Designing a minibinder against a Petrotoga YkoF domain protein

The target is a Petrotoga protein annotated as containing a putative thiamin/hydroxymethyl pyrimidine-binding YkoF domain.

Target sequence: MLDGTNNETKKVCDFSCSMALYPLGTDDYVRIISDAIIKLRELKNIEITVGKMNTVVKGSKEDIFKAMNLITDEAQKRGSFALNITISNVCGLT

The starting minibinder has 94 residues: NKFLDAENGFFSAPLPHRAIKKVGKDPEMARLILQAMDELVLFYEAFEAEKGGKDPSADDLIAFLERKANDEDASPNMRKAYRLLISELKELKN

A model of the two together, with the target as the first chain:
Amino acid sequence: MLDGTNNETKKVCDFSCSMALYPLGTDDYVRIISDAIIKLRELKNIEITVGKMNTVVKGSKEDIFKAMNLITDEAQKRGSFALNITISNVCGLT
Amino acid sequence: NKFLDAENGFFSAPLPHRAIKKVGKDPEMARLILQAMDELVLFYEAFEAEKGGKDPSADDLIAFLERKANDEDASPNMRKAYRLLISELKELKN
């Protein structure tokens, strides 16, 4: 049985995912980032902490990857971007 | 303190935008500025962890960036990226 503290479905807070989105070549970066965060908040079964330097999403592995897919999909619609990600299996990485 | 008052998360958020805008159509410098931002985010998180959740000041961030800019192993363009962030951070601090 490998469902202990990580890597199983539905277990909240198995993983943390720190994301910093940097829209490139646009003055509209505040709106792009704000819209992405609004979409992220619509996801279920995740905890979101919006910090000054990054946004941290905590949840199952499956839900963390959904969040990354959503952020990249939204950012790509707006143009070029860079996205820095740190993933850990210790909730509350800090 | 505009830097610390950004509400959109990973933002701190005017800083990288202002720096990237000043290099214009220079994708490599933009990439290096974003690399410097990644280092700054990691420093920020480490500082919070060591100081019981306390945020670094703008001066703490400037000091970190100055140490990076003074590293003999940094390339000339990487040093330029650090110095640009320092300059923009000083403007935002006021």

The site spans helix, strand and loop residues of the target. At the start, the binder's first helix meets target Tyr22, Asp27 and Tyr29, and the loop before it reaches target Ile33 and Ser34. Its second helix lies against target Tyr22, Met53, Asn54 and Asn84.

All structures and binding effects here are computed by a model, and none is measured. Each mutant is built on and compared with the best design so far, called the reference.

Carrying N8Q and K21L, the design is predicted to be a weaker binder than the reference. Binder Asn8, in the opening loop, hydrogen-bonds to target Ser34, and first-helix Lys21 forms a salt bridge with target Asp27. The mutant cannot be placed reliably, so its contacts are unknown, but leucine has no charge with which to keep that bridge.

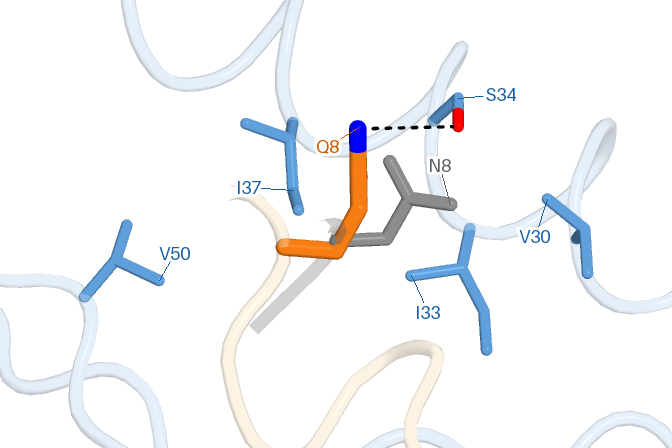
N8Q near target Ile33, Ser34 and Ile37, with the old side chain gray, the new one orange and target residues blue. Here and below, any dashes link polar atoms that lie close in one sampled model; only those that persist from model to model count as bonds in the text.

The L34F and V41E variant is predicted to bind less strongly. In the binder's second helix, Leu34 rests on target Tyr22 and Val41 on target Met53. No dependable complex emerges. A charge beside nonpolar methionine may be costly, though the bulkier phenylalanine could also contribute.

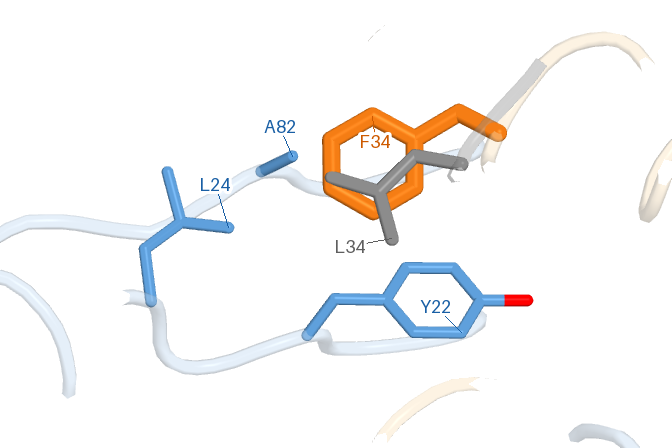
L34F beside target Tyr22, Leu24 and Ala82.

Predicted affinity after M37G and E45Q stands below that of the reference. On the second helix, binder Met37 contacts target Tyr22, and binder Glu45 hydrogen-bonds to target Asn54. The mutant's placement is uncertain. Glycine removes a packing side chain and tends to loosen helices, which may explain the decline.

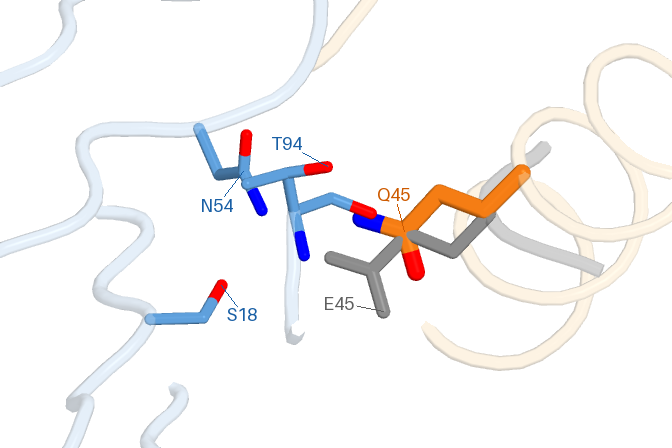
E45Q near target Ser18, Asn54 and Thr94.

Per the model, P14L with D38T probably enhances recognition of the target. First-helix Pro14 only grazes target Tyr29, whereas leucine settles against it. Binder Thr38 touches target Asn84, as the aspartate does. Binder Phe10 trades target Asn54 for Val30 and Ser34, binder Glu45 gains a hydrogen bond to target Ser18, and binder Asn8 loses its bond to target Ser34. Added nonpolar contact plausibly helps, and both swaps enter the reference.

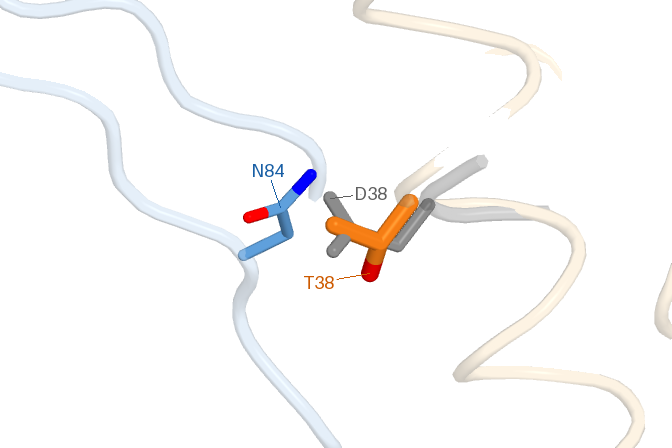
D38T beside target Asn84.

Carrying A13W, the design is expected to be a far weaker binder than the reference. First-helix Ala13 sits against target Tyr29, and with tryptophan there the model finds no convincing arrangement. As the only swap, it suggests that this position has no room for a large ring.

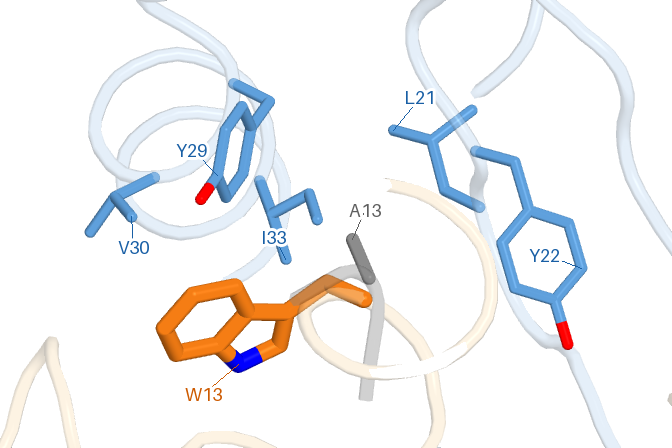
A13W among target Tyr22, Tyr29 and Ile33.

The P16A variant is predicted to bind more strongly. Proline and alanine both touch target Tyr22. Nearby, binder Phe11 gains a backbone hydrogen bond with target Lys52, while binder Ser12 loses its bond to that residue's backbone. Alanine restores the amide hydrogen that proline lacks and may let the first helix sit more favorably. The swap is kept.

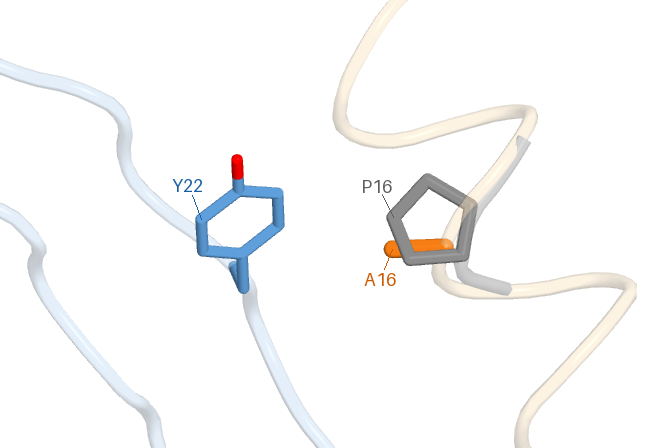
P16A beside target Tyr22.

Modelled affinity after A6H and L34M falls below that of the reference. Binder Ala6, in the loop, has no lasting contact, and histidine only brushes target Lys52. Binder Met34 keeps leucine's contact with target Tyr22 and adds target Ala82. These extra contacts do not explain the decline.

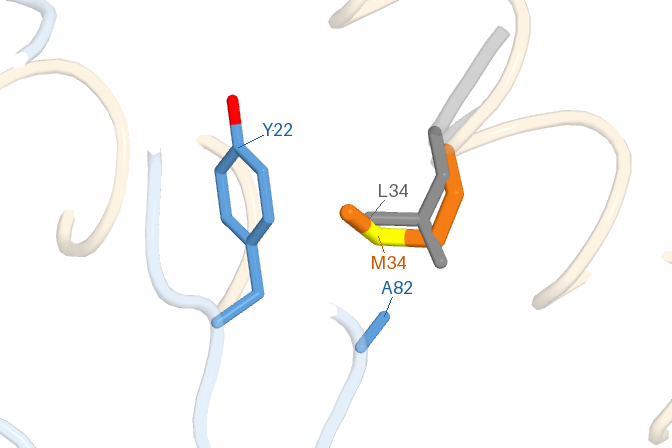
L34M beside target Tyr22 and Ala82.

Per the model, D5Y with S12I probably impairs recognition severely. Binder Asp5, in the loop, has no stable partner, but first-helix Ser12 lies against target Met53 and hydrogen-bonds to its backbone. The mutant has no trustworthy placement. Isoleucine lacks the hydroxyl, and its branched side chain may crowd this close approach.

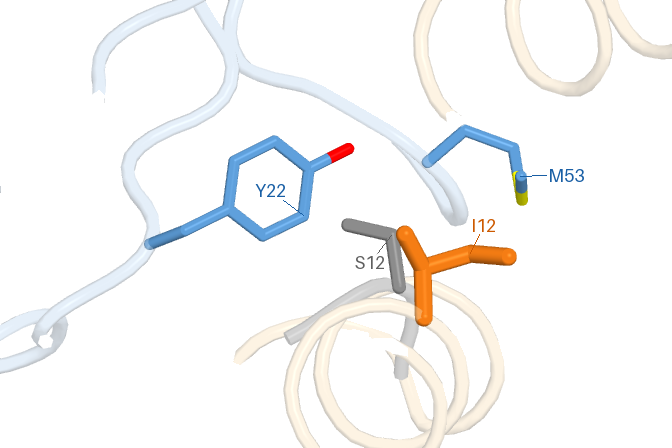
S12I beside target Tyr22 and Met53.

Carrying A16S and H17F, the design is predicted to be a much weaker binder than the reference. Binder Ser16 still touches target Tyr22. First-helix His17 hydrogen-bonds to target Asp27 and the backbone of target Thr26. Phenylalanine lies against both and against target Tyr29, but cannot make those bonds, and the salt bridge from binder Lys21 also disappears. This target loop appears to need polar partners.

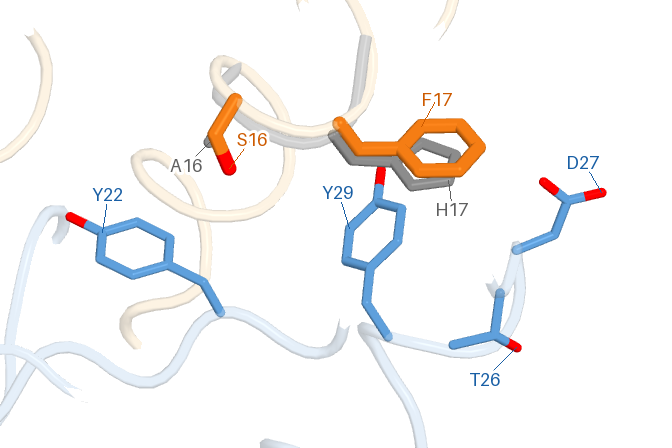
H17F and A16S with target Tyr22, Thr26, Asp27 and Tyr29.

The A13V and K21E variant is expected to bind far less strongly. Binder Val13 reaches target Tyr22 and Ile33 in addition to Tyr29, while binder Glu21 loses the salt bridge to target Asp27. Binder His17 also lets go of Asp27, and binder Leu14 leaves Tyr29. Repulsion between the acids and wedging by valine are both plausible causes.

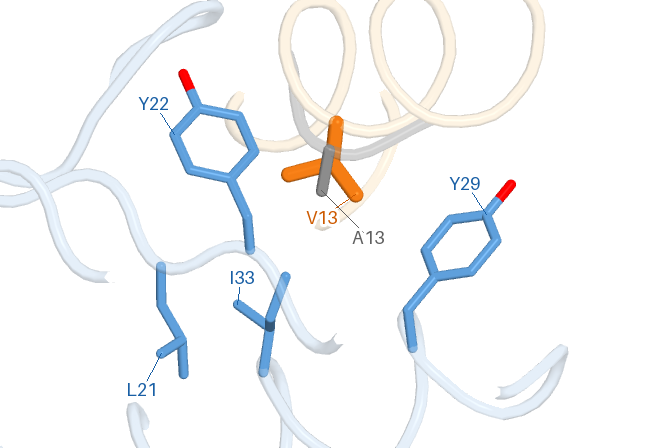
A13V among target Leu21, Tyr22, Tyr29 and Ile33.

Computed affinity after V41T and Y44W stands above that of the reference. On the second helix, Thr41 keeps valine's contact with target Met53 but drops target Asn54. Binder Trp44 covers target Lys52 and Met53, as tyrosine does, and binder Phe10 gains target Ile37. The broader ring may cover those long side chains better, though neither swap is tested alone. Both are carried forward.

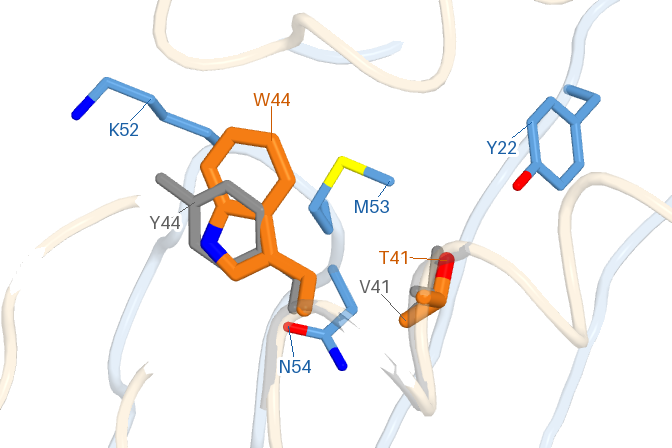
V41T and Y44W near target Lys52, Met53 and Asn54.

Per the model, A6M with F10S probably impairs recognition of the target. In the binder loop, Phe10 spans target Val30, Ile33, Ser34 and Ile37. Serine there only skims the target, as does methionine at the previously unengaged position 6. Binder Gly9 gains a backbone hydrogen bond with target Gly51, apparently too little to replace the ring's nonpolar packing.

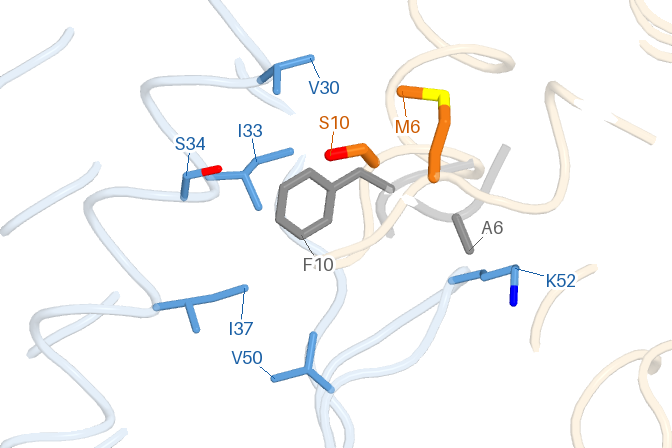
F10S and A6M near target Val30, Ile33, Ile37 and Lys52.

Carrying F10V and L14M, the design is expected to bind about as well as the reference, which stays unchanged. Binder Val10 retains only target Val30 and Ile33, binder Met14 keeps target Tyr29, and binder Phe11 loses its backbone bond with target Lys52. A smaller nonpolar residue may suffice at position 10, unless methionine is offsetting a loss.

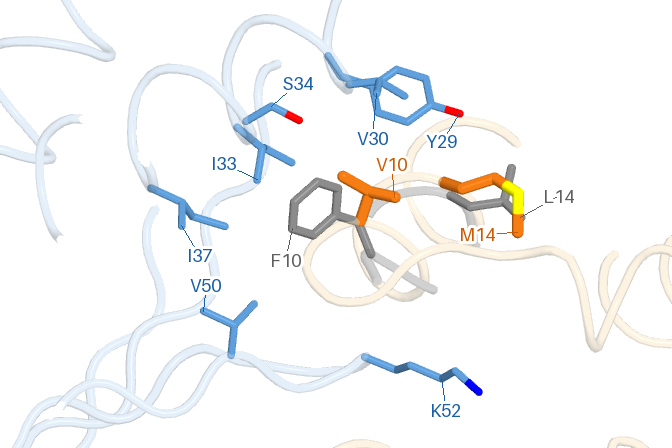
F10V and L14M near target Tyr29, Val30, Ile33 and Ile37.

The I20M and L34Y variant is predicted to bind less strongly. First-helix Ile20 has a glancing contact with target Leu24 that methionine does not hold. Binder Tyr34 adds target Leu24 and Ala82 to Tyr22, but binder Thr38 no longer rests on target Asn84. The larger ring may nudge the second helix out of place.

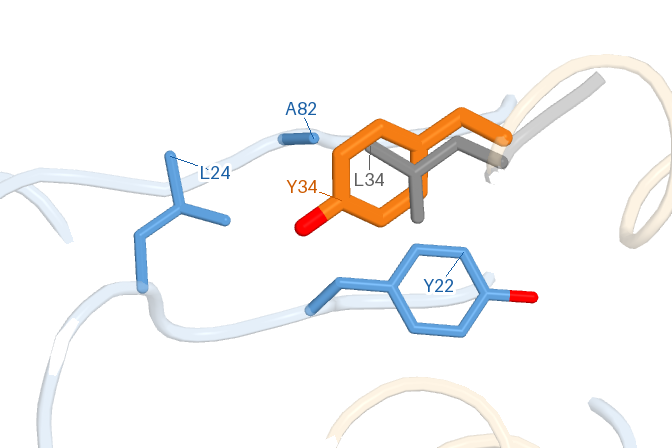
L34Y beside target Tyr22, Leu24 and Ala82.

Predicted affinity after S12G and T38G rises above that of the reference. Binder Gly12 gives up serine's contacts with target Tyr22 and Met53 but keeps the backbone hydrogen bond with target Lys52. Binder Gly38 loses threonine's hydrogen bond to target Asn84 and hardly touches it. Meanwhile, binder Leu34 gains target Ala82 and bonds to Asn84 through its own backbone. Removing side chains may let the helices settle closer. Both swaps join the reference.

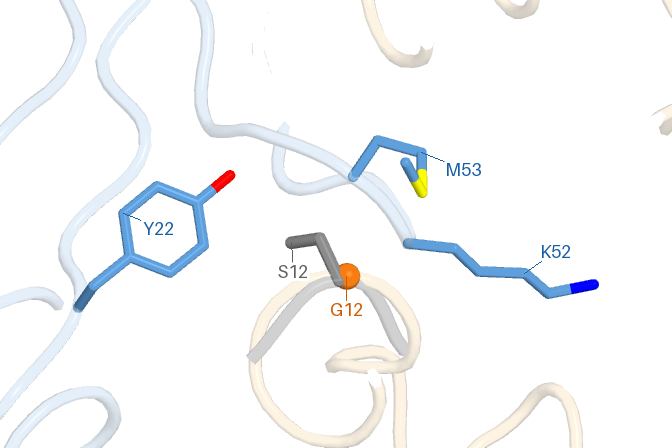
S12G near target Tyr22, Lys52 and Met53.

Per the model, H17A with E45R probably impairs recognition. Binder Ala17 loses all of histidine's contacts with target Thr26, Asp27 and Tyr29, and the salt bridge from binder Lys21 goes too. Binder Arg45 bonds to the backbone of target Thr94 in place of target Asn54. Losing the polar network around Asp27 is a likely cause, though arginine may share in it.

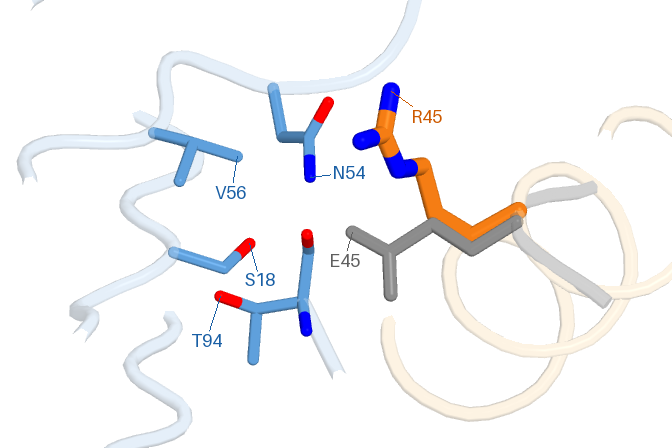
E45R near target Ser18, Asn54, Val56 and Thr94.

Carrying G12V and L34F, the design is predicted to be a far weaker binder than the reference. Binder Val12 presses on target Tyr22 and Met53 and loses the backbone bond with target Lys52. Binder Phe34 keeps leucine's contacts and adds target Leu24, while binder Phe10 slips off target Ser34. Valine may hold the backbones apart, but L34F also appears in an earlier losing mutant, so the cause remains open.

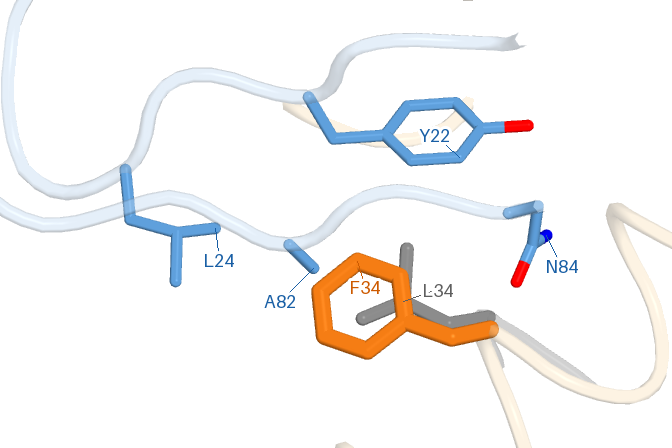
L34F among target Tyr22, Leu24, Ala82 and Asn84.

The best design carries S12G, P14L, P16A, D38G (by way of threonine), V41T and Y44W, and is predicted to bind far more strongly than the starting design.

Final sequence: NKFLDAENGFFGALLAHRAIKKVGKDPEMARLILQAMGELTLFWEAFEAEKGGKDPSADDLIAFLERKANDEDASPNMRKAYRLLISELKELKN

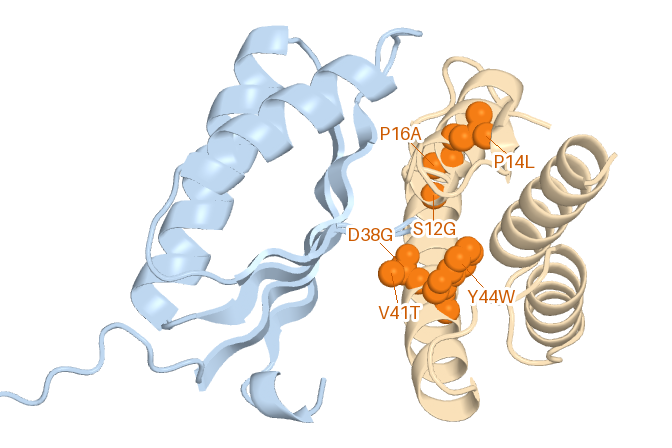
The final complex, with the target pale blue, the binder pale orange and side chains that differ from the start as orange spheres.

The predictions favor a binder that combines polar partners for target Thr26 and Asp27 with nonpolar packing elsewhere. Binder His17 and Lys21 supply the hydrogen bonds and positive charge, and every mutant that replaces either fares worse. Binder position 10 suits a nonpolar side chain against target Val30 and Ile33. Binder Leu34 and Met37 cover target Tyr22, while binder Leu40, Thr41 and Trp44 gather around target Met53. Binder Glu45 and Asp55 add polar links to target Asn54 and Lys52, respectively.

Small residues are favored where the chains seem to approach closely: binder Gly12, which joins binder Phe11 in backbone bonding to target Lys52, along with binder Ala13, Ala16 and Gly38. The predictions argue against branched or bulky residues at binder positions 12 and 13, proline at 16, an acid at 21 or 41, serine at 10, and methionine or an aromatic ring at 34. Only A13W and P16A are tested alone, so the other preferences are inferred from paired swaps and modelled contacts.